Interviewer: The target is ferredoxin: MPRNGDTRCGHRRRRAPARYSPKRRNDSVTYVIAQPCVDLKDKACIEECPVDCIYEGQRSLYIHPDECVDCGACEPVCPVEAIFYEDDTPEEWKDYYKANVEFFDELGSPGGASKLGLIERDHPFIAALPPQEHDE

The starting binder is a nanobody, numbered sequentially along its chain: QVQLQESGGGLVQPGGSLRLSCAASGSVDRIIAMGWYRQAPGKQREQVATIFSSGKILYADSVKGRFTISRDNAKNTVYLQMNSLKPEDTAVYYCNAATTYDYTPDDFSWGQGTQVTVSS

This is the structural model for those sequences.
Amino acid sequence: MPRNGDTRCGHRRRRAPARYSPKRRNDSVTYVIAQPCVDLKDKACIEECPVDCIYEGQRSLYIHPDECVDCGACEPVCPVEAIFYEDDTPEEWKDYYKANVEFFDELGSPGGASKLGLIERDHPFIAALPPQEHDE
Amino acid sequence: QVQLQESGGGLVQPGGSLRLSCAASGSVDRIIAMGWYRQAPGKQREQVATIFSSGKILYADSVKGRFTISRDNAKNTVYLQMNSLKPEDTAVYYCNAATTYDYTPDDFSWGQGTQVTVSS
């Protein structure tokens, strides 16, 4: 039985469920979208985000680090397991954390991904990746 | 703001080796990835090897085990060691660099290209 999609209300001991507050500061961690999302963009995670902080770039999706309320709802619904709590990100994918954060350096905090729709750009690390193939 | 100088192409027999070099100058502190692409006649440009500032390396499947990318940080230079060359490796090889805020490959810095020909 896959762990995705079954327990969206499940307790993950590394997260505080009462983090639905819209205000969050930089000393906390966030969720990261990593390699399996690139060139796939399933978008199931977007529908689960209560604050609409998952933004669509050309090749990947990006979670806004300051808008995210750390609820964890997006992680179990990803069919390719691309979403990680920051501290749980595999070492080989640590560059994706930097890319997710820095994508917003020029955008700031728009306050909702649906306001922007598709952003026809990617962070340079993602833009430099070879085409990613998926067996979906 | 990054300038790239390529060298090392040429003619080689099947099974032979070549080493390409690409030196970067200018705003090199902003580089997050350097690498090699190639384009054969009638084909689209394809990624060959990329080395990221973190040290992560990615190869195209067609060259894994035969090509090695490496970097000399003191010289801001990347190298592509190409071993066991095959006729299908014949192409113009381009060095590139992605810097901070290069949001699409069209924004990358590109070298002028160097011809590699593998032929009896």

Designer: Every structure and binding outcome discussed here is computed rather than measured.

Interviewer: In the model, does the binder substitution R30S tighten or loosen the complex?

Designer: Neither; the modelled complex is about as tight, so the starting design remains the parent. Neither arginine nor serine at this CDR1 position keeps steady contact with the target. Elsewhere, binder Gln47 gains contact with target Pro131, while binder Tyr101 and Tyr103 stop packing against target Glu106.

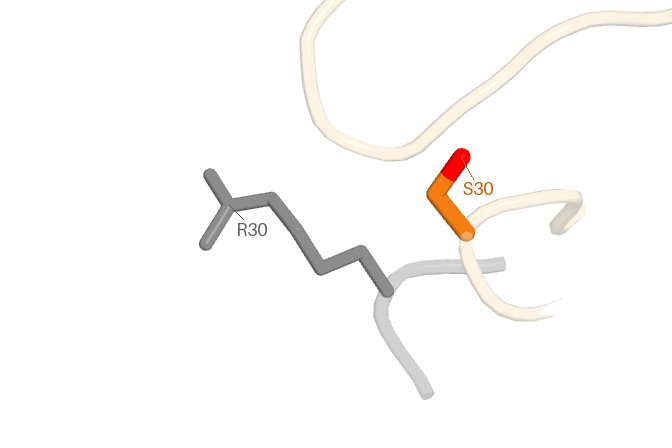
R30S, with no target residue near enough to draw; close-ups show old side chains in gray, new ones in orange and target residues in blue. Each close-up shows one of several predicted models, with close polar atoms joined by dashes; only those that persist from model to model count as bonds in the text.

Interviewer: Does the mutant with K56L and F108Q gain or lose affinity?

Designer: It gains predicted affinity and becomes the parent. In CDR2, Lys56 hydrogen-bonds to the backbone of target Glu92, whereas Leu56 rests against target Phe125, a natural hydrophobic partner. In CDR3, Phe108 lies against target Ala127 and Ala128, whereas Gln108 hydrogen-bonds to the Ala127 backbone. Binder Tyr101 and Tyr103 lose their packing against target Glu106. Either substitution could explain the gain.

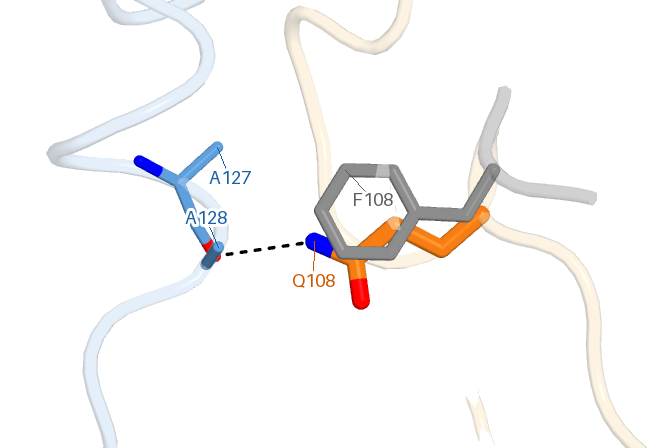
F108Q beside target Ala127 and Ala128.

Interviewer: What is the expected effect of L56N with T104K?

Designer: They are expected to diminish binding. In the parent, Leu56 meets target Phe125 and CDR3's Thr104 meets target Arg121. The mutant has no reliable pose, so I can only infer that asparagine suits the aromatic ring poorly, or that lysine repels the arginine.

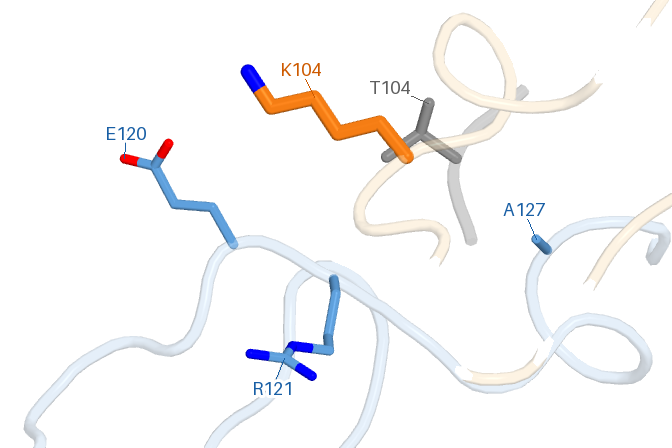
T104K with target Glu120, Arg121 and Ala127.

Interviewer: How do L56K and Y103M affect recognition of the target?

Designer: Predicted recognition suffers greatly. The parent's Tyr103, in CDR3, lies against target Arg121 and Pro124, hydrogen-bonds to Glu106 and pairs backbone to backbone with Asp122. The mutant cannot be placed confidently. Flexible methionine may be a poor replacement for that ring, and restoring Lys56 may sacrifice the contact with target Phe125.

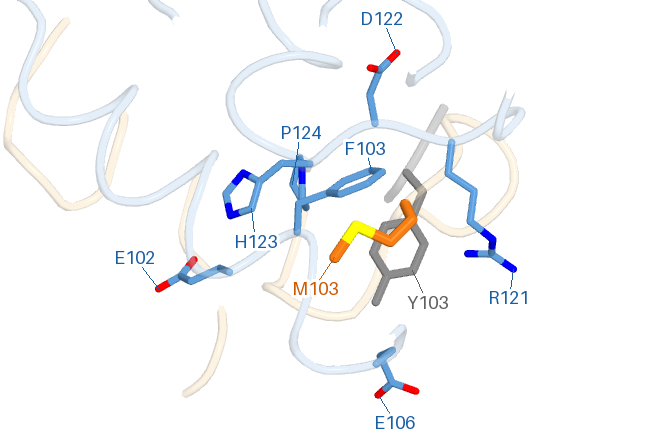
Y103M among target residues including Glu106, Arg121, Asp122 and Pro124.

Interviewer: What does D102E do to the interaction?

Designer: It loosens the modelled interaction sharply. Asp102 in CDR3 only grazes target Pro124 and Ala127, and glutamate keeps its charge while adding one methylene. Yet no dependable pose emerges, and those light contacts don't explain so large a loss.

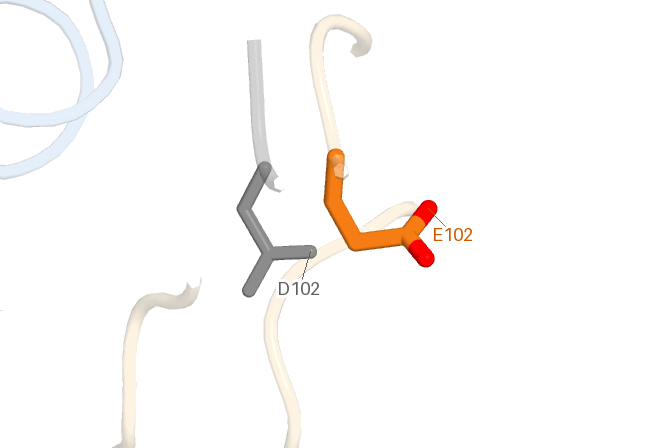
D102E laid onto the parent's pose, with no target residue near enough to draw.

Interviewer: Do T50L and A98S tighten or loosen the complex?

Designer: They loosen the computed complex greatly. Thr50 in CDR2 and Ala98 in CDR3 both brush target Ala128 in the parent. Both replacements are larger, so crowding is plausible, but the mutant's placement is too uncertain to show it.

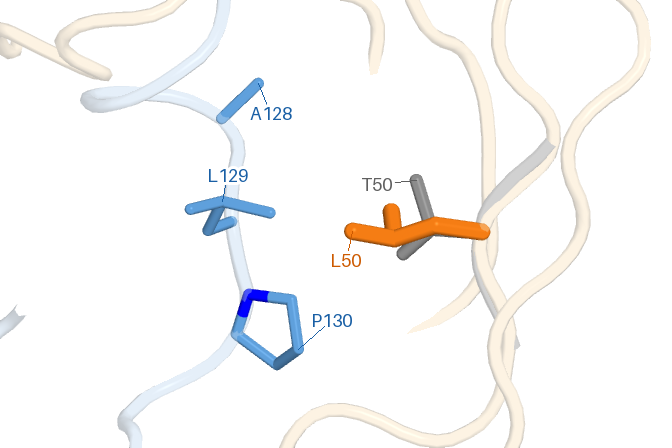
T50L overlaid on the parent's pose, with target Ala128, Leu129 and Pro130.

Interviewer: Does pairing L56F with L58I gain or lose affinity?

Designer: It loses predicted affinity. The parent's CDR2 sets Leu56 against target Phe125 and Leu58 against target Pro130. Both replacements remain hydrophobic, yet the mutant lacks a convincing pose, which suggests that shape matters at one or both positions.

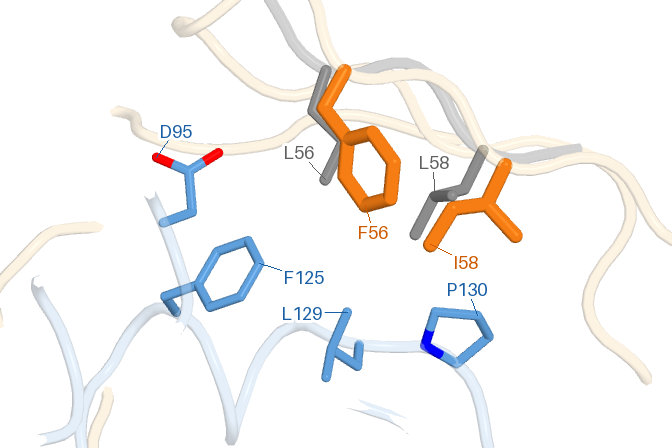
L56F and L58I with target Asp95, Phe125, Leu129 and Pro130.

Interviewer: What should we expect from L56F with A98V?

Designer: Greatly diminished binding is expected. The parent's Leu56 touches target Phe125, and its Ala98 just reaches target Ala128; the mutant's contacts are uncertain. This pair fares worse than the previous one, hinting that branched valine fits poorly at 98, though neither substitution is tested alone.

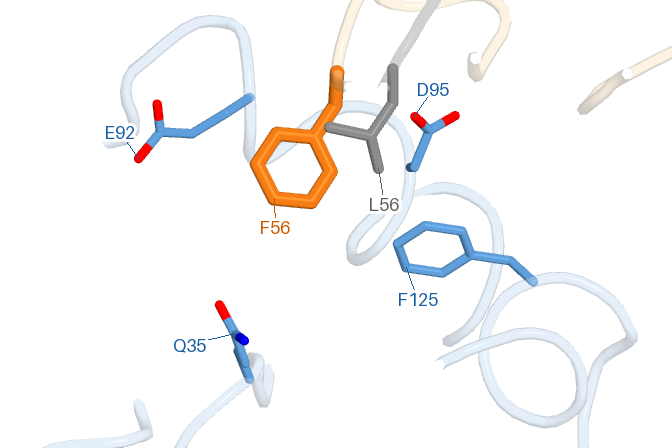
L56F with target Gln35, Glu92, Asp95 and Phe125.

Interviewer: How does recognition respond to F52L and S54Y?

Designer: It suffers badly in the prediction. In the parent's CDR2, Phe52 covers a hydrophobic patch of target Phe125, Ala128 and Leu129, while Ser54 hydrogen-bonds to target Asp95. Without a trustworthy mutant pose, I suspect that leucine covers less of the patch, or that tyrosine is too long to keep serine's bond.

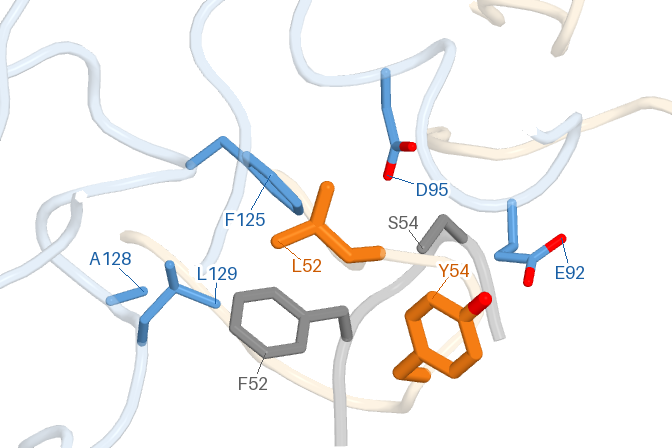
F52L and S54Y with target Glu92, Asp95, Phe125, Ala128 and Leu129.

Interviewer: What do F52I and T99W do to the interaction?

Designer: They loosen the predicted interaction severely, leaving the pose unresolved. Isoleucine lacks the flat face that binder Phe52 offers target Phe125, Ala128 and Leu129. In CDR3, Thr99 only skims target Pro124, and tryptophan may be too bulky there. Either could be responsible.

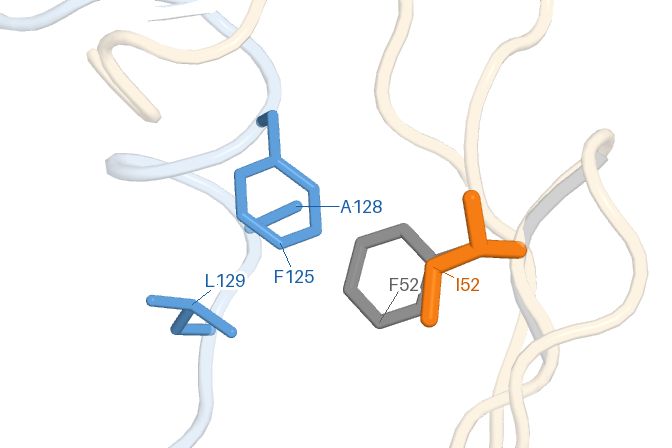
F52I laid onto the parent's pose, with target Phe125, Ala128 and Leu129.

Interviewer: Is the complex tighter or looser with I32V and D102S?

Designer: The modelled complex is much looser. The parent's Ile32, in CDR1, sits against target Pro124 and Phe125, while its Asp102 lightly touches target Pro124 and Ala127. Valine shortens a hydrophobic side chain and serine removes a charge, but this mutant has no reliable pose and cannot separate their effects.

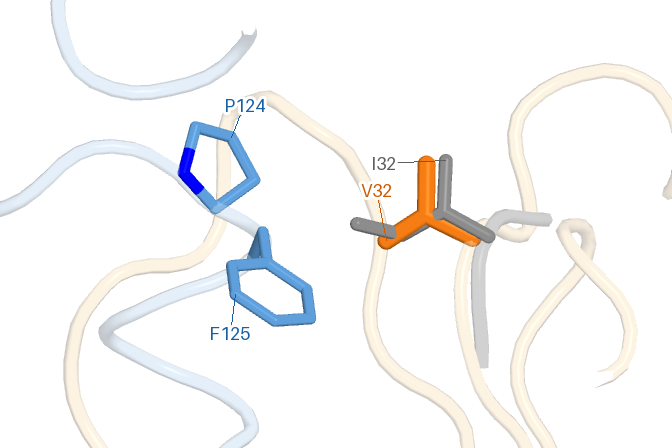
I32V overlaid on the parent's pose, beside target Pro124 and Phe125.

Interviewer: Does the mutant with F52H and L58I gain or lose affinity?

Designer: It loses a great deal of predicted affinity and has no clear placement. Histidine keeps a ring at binder position 52, but a smaller, more polar one that probably suits target Phe125, Ala128 and Leu129 less well. Isoleucine may also disturb the fit of binder position 58 against target Pro130.

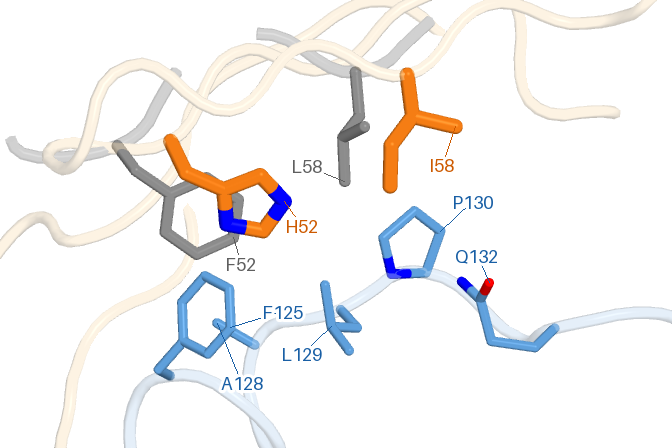
F52H and L58I with target Phe125, Ala128, Leu129, Pro130 and Gln132.

Interviewer: What is the expected effect of I32N with T104S?

Designer: They are expected to diminish binding greatly. Asparagine puts a polar amide where binder Ile32 meets target Pro124 and Phe125, and serine removes a methyl where binder Thr104 meets target Arg121. Lost hydrophobic contact is a reasonable inference, though the mutant's pose is uncertain.

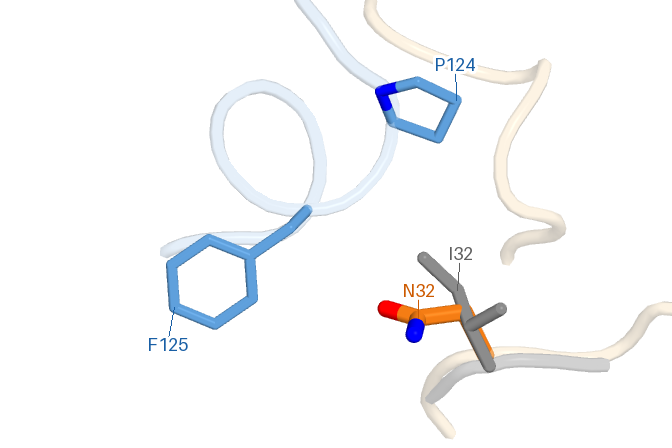
I32N laid onto the parent's pose, beside target Pro124 and Phe125.

Interviewer: How does D102S alone affect recognition?

Designer: Predicted recognition improves, and this mutant becomes the parent. Binder Ser102 grazes target Pro124 and Ala127 just as aspartate does, so the contacts don't explain the gain. Since glutamate fares so poorly, the position may prefer something small and uncharged. The result also points to I32V as the source of the loss when the two are combined, although valine is only one carbon smaller than isoleucine.

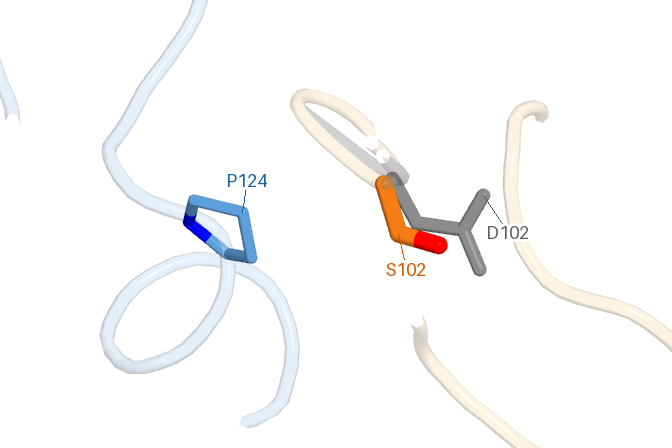
D102S beside target Pro124.

Interviewer: What do S53D and Y101S do to the interaction?

Designer: They tighten the modelled interaction, and both carry forward into the new parent. Position 53 in CDR2 has no steady target contact as serine or aspartate. In CDR3, Tyr101 brushes target Glu106 and Pro124, while Ser101 brushes only Pro124. These contacts offer no clear reason for the gain, and neither substitution can take sole credit.

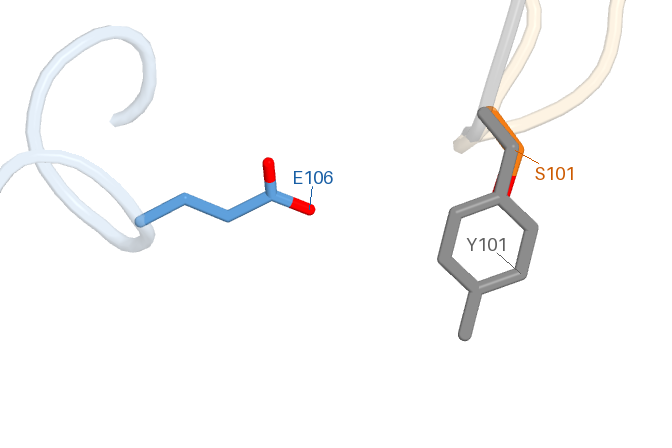
Y101S beside target Glu106.

Interviewer: Do S54I and P105K tighten or loosen the complex?

Designer: They loosen the computed complex. Binder Ser54 hydrogen-bonds to target Asp95, whereas Ile54 simply leans on Asp95 and Phe125. In CDR3, Pro105 has no steady contact, and Lys105 just reaches target Ala127. Binder Ile32 also loses its contact with target Phe125. Replacing a carboxylate's hydrogen-bond partner with a hydrocarbon may be costly, as may losing proline's stiffness in the loop.

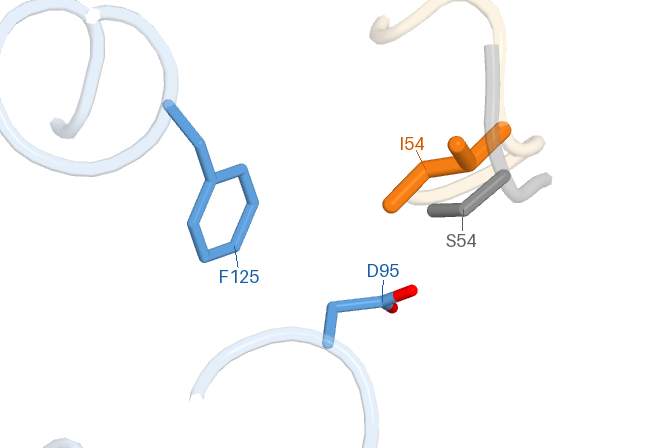
S54I with target Asp95 and Phe125.

Interviewer: Does the mutant with T100K and Y103F gain or lose affinity?

Designer: Neither; predicted affinity is about the same, and the parent stays. Position 100 in CDR3 skims target Pro124 with either side chain. Binder Phe103 loses tyrosine's hydrogen bond to target Glu106, but keeps the packing against Arg121 and Pro124 and the backbone bond with Asp122. The ring therefore seems to matter more than the hydroxyl, unless the lysine masks a loss.

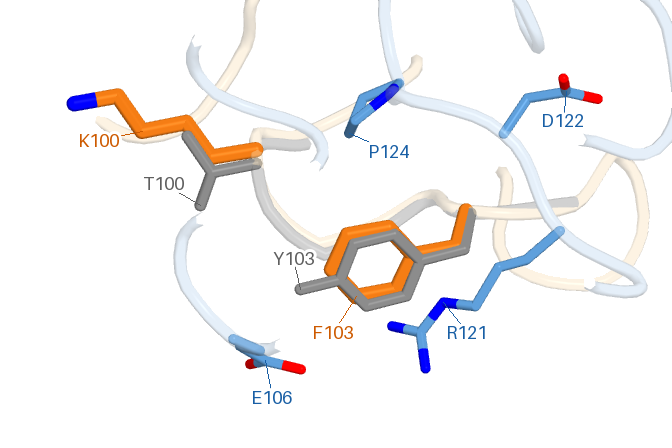
Y103F and T100K with target Glu106, Arg121, Asp122 and Pro124.

Interviewer: What should we expect from F52G with Y103Q?

Designer: Binding is expected to fall sharply. Glycine removes the binder side chain covering target Phe125, Ala128 and Leu129, and glutamine replaces the ring lying against target Arg121 and Pro124. No credible pose remains, which fits a need for one or both rings.

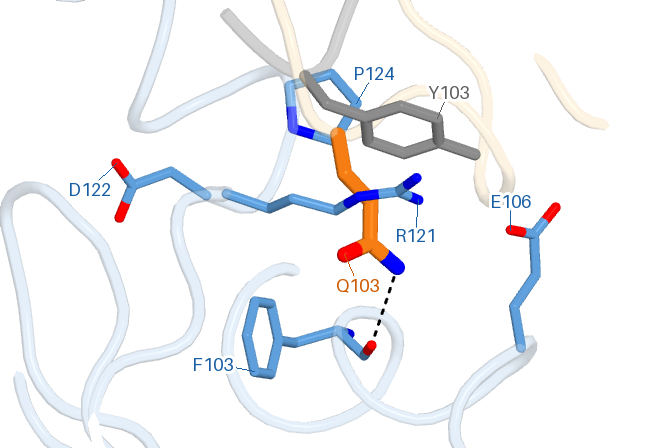
Y103Q with target Phe103, Glu106, Arg121, Asp122 and Pro124.

Interviewer: Which design comes out best overall?

Designer: The one carrying S53D, K56L, Y101S, D102S and F108Q. It is predicted to bind far better than the starting design, with moderate confidence in its interface.

Its sequence is: QVQLQESGGGLVQPGGSLRLSCAASGSVDRIIAMGWYRQAPGKQREQVATIFDSGLILYADSVKGRFTISRDNAKNTVYLQMNSLKPEDTAVYYCNAATTSSYTPDDQSWGQGTQVTVSS

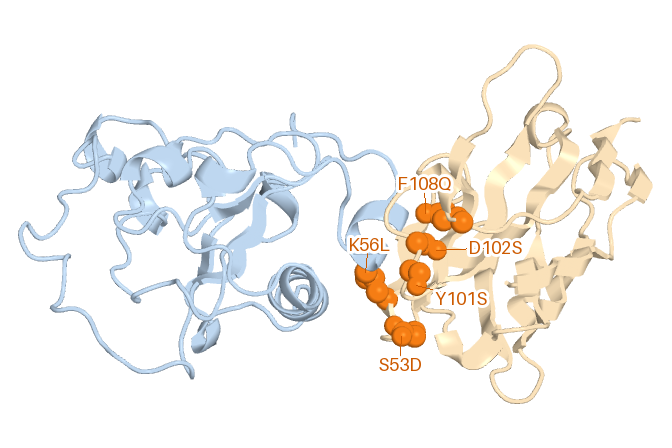
The whole final complex, with the target in pale blue, the binder in pale orange and side chains that differ from the start as orange spheres.

Interviewer: What does this target want from a binder?

Designer: The predictions favor closely fitted hydrophobic cover for the target's stretch from Pro124 to Pro130. Binder Phe52 spans target Phe125, Ala128 and Leu129, and binder Ile32 meets Pro124 and Phe125. Binder Leu56 adds to the cover on Phe125, while binder Leu58 and framework Gln47 lie against Pro130.

They also favor an aromatic ring at binder position 103, against target Arg121 and Pro124, with its backbone bonded to Asp122 and binder Thr104 alongside. Polar contacts complete the site: binder Ser54 bonds to target Asp95, and binder Gln108 to the backbone of target Ala127. Serine is favored at binder position 102, while Asp53 and Ser101 are supported only as a pair, as are Leu56 and Gln108.

On the binder, the predictions argue against shortening Ile32 or placing glutamate at 102. With less certainty, because the substitutions come in pairs, they disfavor replacing Phe52, Ser54 or the leucines at 56 and 58, removing the ring at 103, and adding bulk at 50, 98 or 99.